How does an antibody hold a surface where charged side chains lie right beside aromatic and aliphatic ones? Charges give up their water reluctantly unless they find a partner, while nonpolar groups prefer to be covered. That was the problem posed by a largely helical site on our target, a sulfurtransferase from Hahellaceae. Nothing here rests on binding measurements: every structure and outcome was predicted.

The target sequence was: MARTEFPTDKEGFLRDTRDWSESVAHELARAGSIELDPPRLKLLVAARDYYDQYGQAPLARSFVRHCQQQDPAVSSMTLMQYFPPSSQAGSSIKQICRIAGLPKPPGCL

The starting antibody Fv was: VH: QVQLTESGPGLVAPSQSLSITCTVSGFSLTQMDIHWVRQPPGKGLEWLVVIENDGDTHYNSALKSRLSISKDNSKSQVFLKMNSLQTDDTAMYYCARGYSTLYWGQGTTLTVSS VL: DIELTQSPATLSVTPGDSVSLSCRASQSVNAFLHWYQQKSHESPRLLIKYAAYPNSGIPSRFSGSGSGTDFTLSINSVETEDFGMYFCQQSRSYPFTFGGGTKLEIK

Co-folded model of the target and the binder:
Amino acid sequence: MARTEFPTDKEGFLRDTRDWSESVAHELARAGSIELDPPRLKLLVAARDYYDQYGQAPLARSFVRHCQQQDPAVSSMTLMQYFPPSSQAGSSIKQICRIAGLPKPPGCL
Amino acid sequence: QVQLTESGPGLVAPSQSLSITCTVSGFSLTQMDIHWVRQPPGKGLEWLVVIENDGDTHYNSALKSRLSISKDNSKSQVFLKMNSLQTDDTAMYYCARGYSTLYWGQGTTLTVSS
Amino acid sequence: DIELTQSPATLSVTPGDSVSLSCRASQSVNAFLHWYQQKSHESPRLLIKYAAYPNSGIPSRFSGSGSGTDFTLSINSVETEDFGMYFCQQSRSYPFTFGGGTKLEIK
């Protein structure tokens, strides 16, 4: 099966957030050596919901608080468990925003 | 607290123009899109127009020749104008915010009648 | 424009019944499909985001599923407060479009 093609910037962020789909998410995740599963997909959709509600891509603390509205068990450790930080992949929240097809978060250098 | 409040003339004669205002609070118009959606009595929802956070606009093509949207970010107000009103423009007019999902105001009724 | 077709147009049920409402898109909307409830003389209320993600404060008896073109809203054990209109909405592309609605009414 041919790979889905979608324009990204140098860091792998989608250039148009509306190109996002589940299949695009799988491709973006594989570029960072992550296999998506239902809990990871749920976090990605939660990040897109945050963007819809607040007008900007989330930072880690704000995202955890947002997720806790539906699942109080979510913590920063939850993010790190599903999206482990590394020098290549960046922080958990940067990876989440990239794979969720969101703009690069403000203040994420 | 996030709020959207529509205000308009209520009753307008045919062939006249509509001007309705959406006043928002609890968020900035520079970081959110505002949509107008209408609902004729007993009928479904019709999307009219969006003004995006950066000021770009997209119109329902069936109504574009009669619609105009603008905003004043400093006053937290969005303005909808519609020309050449007819009786079938009678509806509840809602403003709503969101990039994708919509959070709705209470709406304002427009009746177009002689 | 992306057309959304809701079925059935009307569901007549007794409180305690479980129901499913269908929304079909004329082309893929990916996950950009949302569900609203509208009671008489009220504005629409967001129920389900992105096909399956409940809005804050929505009772657990409401759930959504689907992707692409076929979507379902499910209500387990309908309560009397649930009667009203249900609309789906797509945000994949402009113009945003709504389904024609499903009326949930008491049998």
């Amino acid at each position: 099966m041919a790979r889905t093609e979608f324009p990204t910037d140098k860091e792998g962020f989608l250039r148009d957030t509306r190109d996002w789909s589940e299949s695009v998410a799988h491709e973006l995740a594989r570029a960072g050596s992550i296999e998506l599963d239902p809990p990871r997909l749920k976090l990605l959709v939660a990040a897109r919901d945050y963007y819809d509600q607040y007008g900007q891509a989330p930072l880690a603390r704000s995202f955890v608080r947002h997720c806790q509205q539906q699942d109080p068990a979510v913590s920063s450790m939850t993010l790190m468990q599903y999206f482990p930080p590394s020098s290549q992949a960046g922080s958990s929240i940067k990876q989440i925003c990239r794979i969720a097809g969101l703009p690069k978060p403000p203040g994420c250098l | 607290q996030v709020q959207l409040t529509e205000s308009g003339p209520g009753l307008v004669a045919p062939s006249q123009s509509l001007s309705i205002t959406c006043t928002v609070s609890g968020f900035s118009l520079t970081q959110m899109d505002i949509h107008w959606v209408r609902q004729p009595p007993g009928k479904g929802l019709e999307w009219l127009v969006v003004i995006e956070n950066d000021g770009d606009t997209h119109y329902n093509s069936a109504l574009k020749s009669r619609l105009s949207i603008s905003k004043d970010n400093s006053k937290s107000q969005v303005f909808l104008k519609m020309n050449s009103l007819q009786t079938d423009d009678t509806a509840m007019y809602y403003c709503a915010r969101g990039y994708s999902t919509l959070y709705w105001g209470q709406g304002t009724t427009l009746t177009v009648s002689s | 424009d992306i057309e959304l077709t809701q079925s059935p147009a009307t569901l007549s049920v007794t409180p305690g019944d479980s129901v499913s409402l269908s929304c079909r898109a004329s082309q893929s909307v990916n996950a950009f499909l949302h569900w609203y409830q509208q009671k008489s003389h009220e504005s629409p209320r967001l129920l389900i985001k992105y096909a399956a993600y409940p809005n804050s404060g929505i009772p657990s008896r409401f759930s959504g599923s689907g992707s692409g073109t076929d979507f379902t809203l499910s209500i387990n054990s309908v309560e009397t407060e649930d009667f009203g209109m249900y609309f789906c909405q797509q945000s994949r592309s402009y113009p945003f479009t709504f389904g024609g609605g499903t009326k949930l009414e008491i049998k």

I'll number residues sequentially along each chain, without an antibody numbering scheme, and mark the binder's as VH or VL. At the start, VH lay against the target's stretch from Tyr51 to Gly55 and reached Arg18. VL met the target around Arg18, Trp20 and Ser21, along the helix from Val45 to Asp52, and at Gln70. Each design was made from the best one so far, which I'll call the parent.

## Design 1: VL N30R

We begin in CDR-L1 with VL N30R, which the model judged far less likely to bind than the starting antibody. The asparagine had rested against target Ser21. With arginine, the complex had no dependable predicted arrangement, so there were no new contacts to explain the drop. The parent stayed.

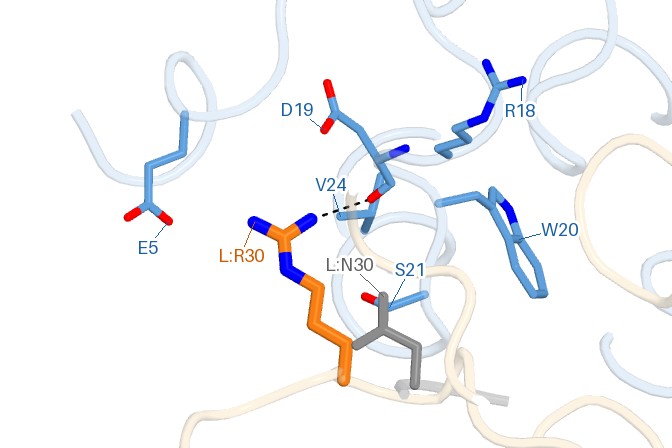
VL N30R near target Asp19, Trp20 and Ser21, with the old side chain in gray, the new one in orange and target residues in blue. Here and below, any dashes link polar atoms that lie close in one sampled model; a bond that most other predictions lack is treated as absent in the text.

## Design 2: VH Y99R

VH Y99R, in CDR-H3, made binding more likely by the model, and this design became the parent. Like the tyrosine, the arginine lay against target Tyr51 and Gly55, hydrogen-bonded to the Gly55 backbone, and used its own backbone to bond with Arg18. Unchanged contacts cannot explain a gain, though the positive charge may have suited the nearby target Asp52.

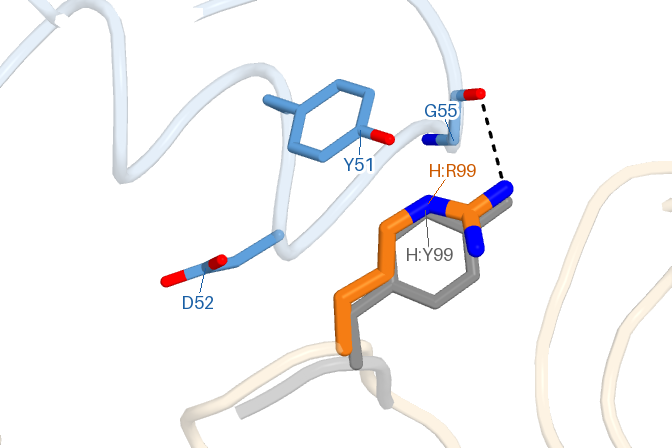
VH Y99R beside target Tyr51, Asp52 and Gly55.

## Design 3: VL N30R

VL N30R was then made on the parent carrying VH Y99R, and the result was more likely to bind, according to the model. Arginine kept the contact with target Ser21, added packing against Asp19, and hydrogen-bonded to the Asp19 backbone. Next door, VL Ala31 settled against target Trp20. A long, positive hydrogen-bond donor plausibly suited this acidic spot, and the mutation was carried forward.

Notice that designs 1 and 3 differed only at VH 99. The effect of VL N30R apparently depended on the other chain, although the contacts did not reveal how.

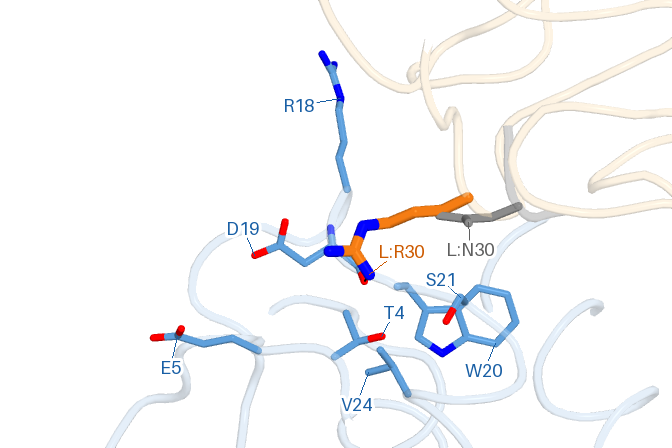
VL N30R with target residues including Arg18, Asp19, Trp20 and Ser21.

## Design 4: VL A31S

One position along, VL A31S left the modelled likelihood of binding about the same. Serine still sat against target Trp20 and added a hydrogen bond to the backbone of Glu22. Perhaps that bond only repaid the cost of taking a hydroxyl out of water. Alanine was retained.

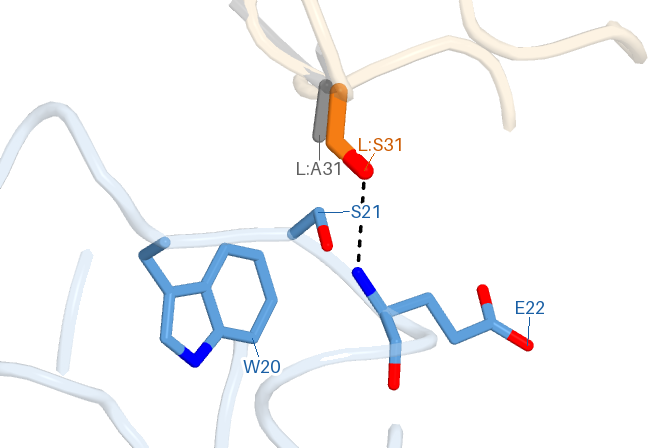
VL A31S next to target Trp20, Ser21 and Glu22.

## Design 5: VL F32Y

With VL F32Y, also in CDR-L1, the antibody was predicted to be far less likely to bind, and the mutation was dropped. Phenylalanine had nestled among target Arg18, Trp20 and Arg48, good company for a ring, since both tryptophan and arginine offer flat surfaces. The tyrosine version could not be placed reliably. Its hydroxyl may have lacked room or a partner, but that is only an inference.

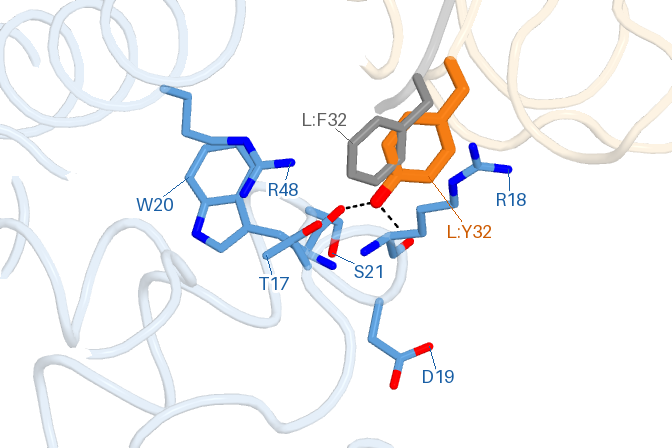
VL F32Y among target residues including Arg18, Trp20 and Arg48.

## Design 6: VL N55H

Moving to CDR-L2, VL N55H gave a design that the model found more likely to bind. Asparagine had only grazed target Gln70, and histidine brushed Asp49, Gln53 and Gln70 just as lightly. The larger ring might have complemented this polar edge, but such faint contacts left the gain unexplained. This became the new parent.

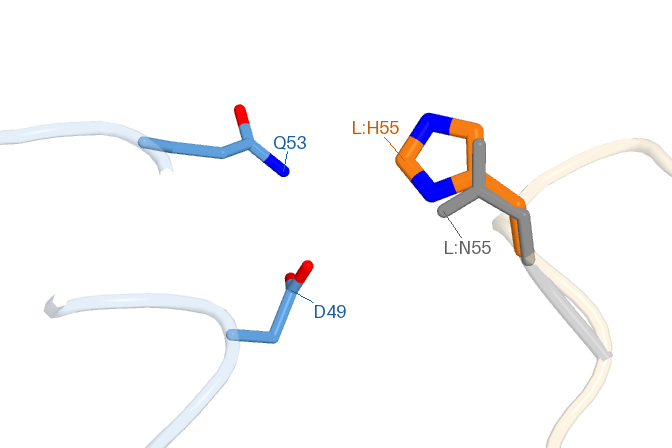
VL N55H near target Asp49 and Gln53.

## Design 7: VH S100A

Back in CDR-H3, VH S100A was about as likely to bind as its parent, by the model. Serine and alanine each merely skimmed target Asp52, suggesting that the hydroxyl had contributed little. The mutation was not kept.

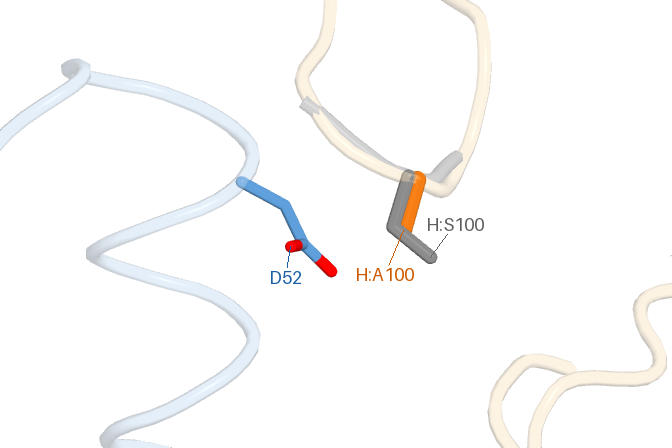
VH S100A alongside target Asp52.

## Design 8: VL F32Y

VL F32Y came up again, now with VL His55 present, and the model once more rated binding far less likely. Phenylalanine's seat against target Arg18, Trp20 and Arg48 gave way to a complex too uncertain to interpret. A similar loss on different parents suggested a real preference in the model for the plain ring, which stayed.

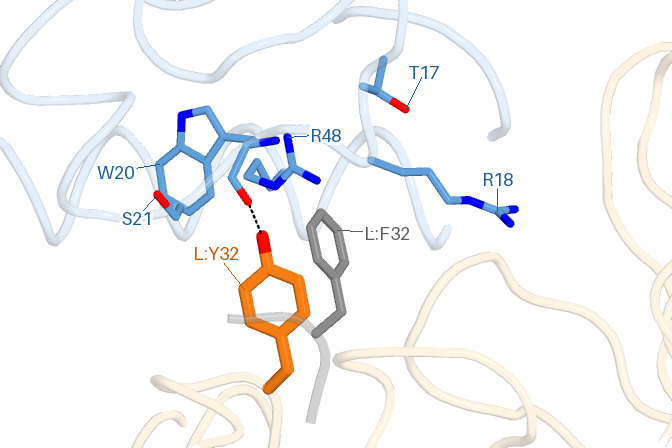
VL F32Y with target Thr17, Arg18, Trp20, Ser21 and Arg48.

## Design 9: VL S93Y

In CDR-L3, VL S93Y made no appreciable difference to the predicted chance of binding. Serine had hardly reached target Arg18, and tyrosine, for all its bulk, engaged it no further. The parent was unchanged.

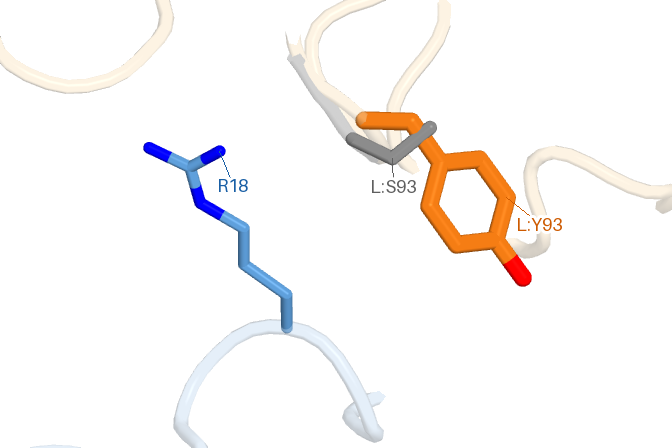
VL S93Y near target Arg18.

## Design 10: VL S93T

At the same position, VL S93T was likewise about level with the parent in its modelled likelihood of binding. Threonine made the same glancing approach to target Arg18 as serine. With small, branched and aromatic side chains all faring alike, this position probably lay at the margin of the interface. Serine remained.

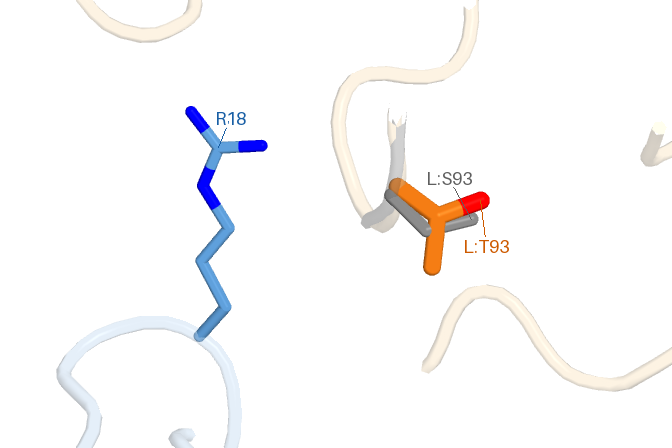
VL S93T beside target Arg18.

## Design 11: VH Y103Q

VH Y103Q, at the end of CDR-H3, was less likely to bind in the model's estimate and was set aside. Tyrosine had hydrogen-bonded to target Asp49 and leaned on Gln53, whereas glutamine found no lasting contact. The bond between the backbones of VH Arg99 and target Asp52, present in this parent, also disappeared. Glutamine can form hydrogen bonds too, but it probably lacked the ring's reach and rigidity.

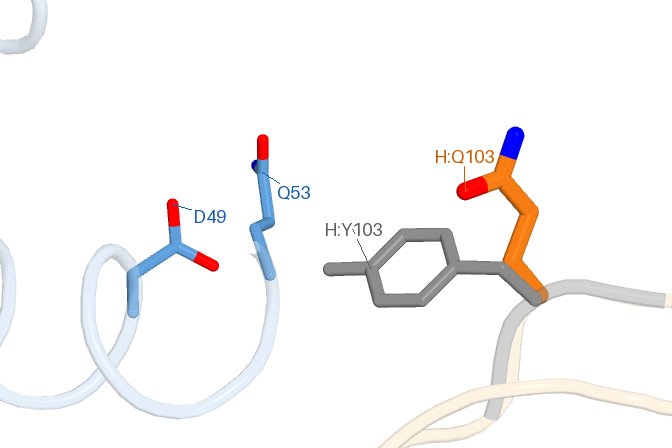
VH Y103Q with target Asp49 and Gln53.

## Design 12: VH R99Q

Next came VH R99Q, and predicted binding became far less likely. Glutamine still lay against target Tyr51 and also met Asp52, but it lost arginine's packing and hydrogen bond at Gly55, along with the backbone bond to Asp52. Charge alone seems an incomplete explanation, because the original tyrosine was neutral too. Both tyrosine and arginine had reached Gly55, so that reach may have mattered. Arginine stayed.

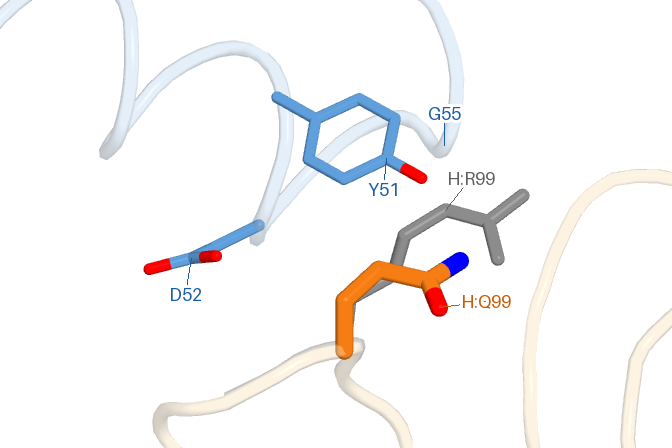
VH R99Q near target Tyr51, Asp52 and Gly55.

## Design 13: VL P54Y

The CDR-L2 mutation VL P54Y left the antibody far less likely to bind, by the model. Locally it looked attractive: proline had scarcely met target Gln70 in this parent, while tyrosine rested against it and bonded to it through its own backbone. Elsewhere, however, hydrogen bonds vanished between VH Arg99 and target Asp52, VH Tyr103 and target Asp49, and VL Tyr50 and target Arg48. Replacing a backbone-constraining proline with a bulky residue may have shifted how the whole Fv sat. Proline was kept.

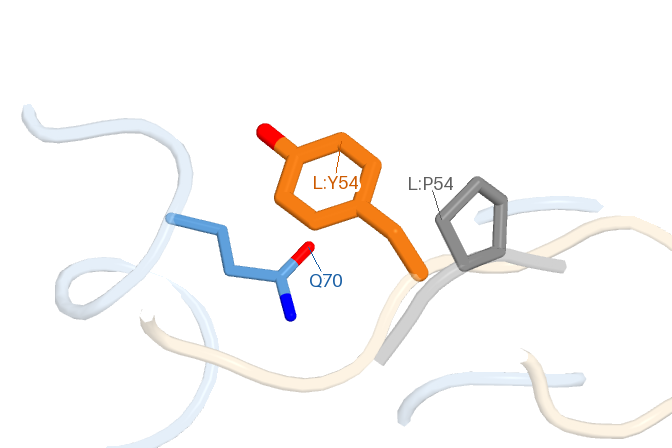
VL P54Y next to target Gln70.

## Design 14: VL F96Y

For VL F96Y, in CDR-L3, the computed prospect of binding hardly moved. Tyrosine preserved phenylalanine's packing against target Arg18 and added a hydrogen bond to it, while VH Arg99 gained packing against target Asp52. The same added hydroxyl that was so costly at VL 32 was tolerated here, but the extra contacts brought no clear benefit, and the parent stood.

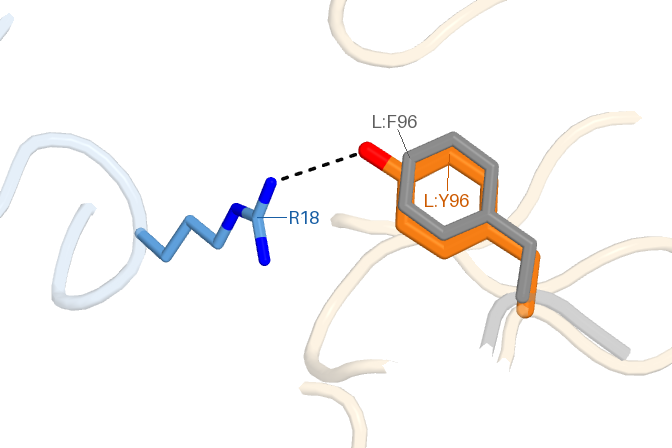
VL F96Y alongside target Arg18.

## Design 15: VL K49N

The framework mutation VL K49N gave a design that the model considered about equally likely to bind. Lysine had lain against target Asp49 and formed a salt bridge with it, and asparagine offered a hydrogen bond instead. A neutral donor apparently served about as well as a charge. The mutation was not carried forward.

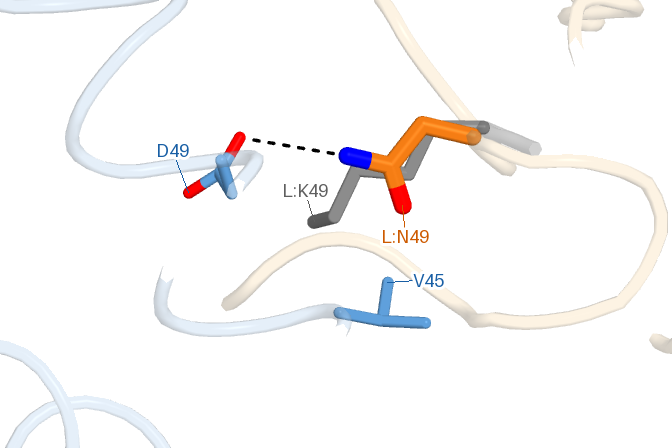
VL K49N near target Val45 and Asp49.

## What the target asked of a binder

The best design overall was design 6, VH Y99R + VL N30R + VL N55H. By the model, it was far more likely to bind than the starting antibody, and its interface was predicted with confidence.

Its sequence was: VH: QVQLTESGPGLVAPSQSLSITCTVSGFSLTQMDIHWVRQPPGKGLEWLVVIENDGDTHYNSALKSRLSISKDNSKSQVFLKMNSLQTDDTAMYYCARGRSTLYWGQGTTLTVSS VL: DIELTQSPATLSVTPGDSVSLSCRASQSVRAFLHWYQQKSHESPRLLIKYAAYPHSGIPSRFSGSGSGTDFTLSINSVETEDFGMYFCQQSRSYPFTFGGGTKLEIK

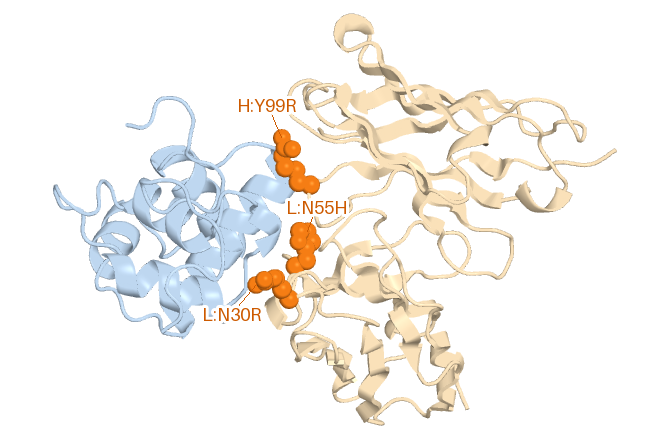
The whole final complex, with the target in pale blue, the binder in pale orange and the side chains that differ from the start as orange spheres.

So what did the predictions favor? Along the target's stretch from Asp49 to Gly55, they favored long side chains that could both pack and hydrogen-bond: arginine at VH 99 and tyrosine at VH 103. Among target Arg18, Trp20 and Arg48, they preferred the plain ring of VL Phe32. Arginine at VL 30 suited target Asp19, though only once VH Arg99 was present. In CDR-L2 they favored VL Pro54 and VL His55, despite how little either touched the target.

The interface also drew on VH Met32 and Arg97 near target Gln53, VL Tyr50 and Tyr53 over target Val45, and VL Arg92 and Tyr94 at target Arg18, but none of these was varied. There was some freedom elsewhere: alanine or serine at VL 31 and VH 100, lysine or asparagine at VL 49, either ring at VL 96, and every residue tried at VL 93.

The predictions argued against tyrosine at VL 32 or VL 54, and against glutamine at VH 99 or VH 103. They did not reliably reward an extra hydrogen bond, and they favored designs that kept the existing contacts of both chains in place.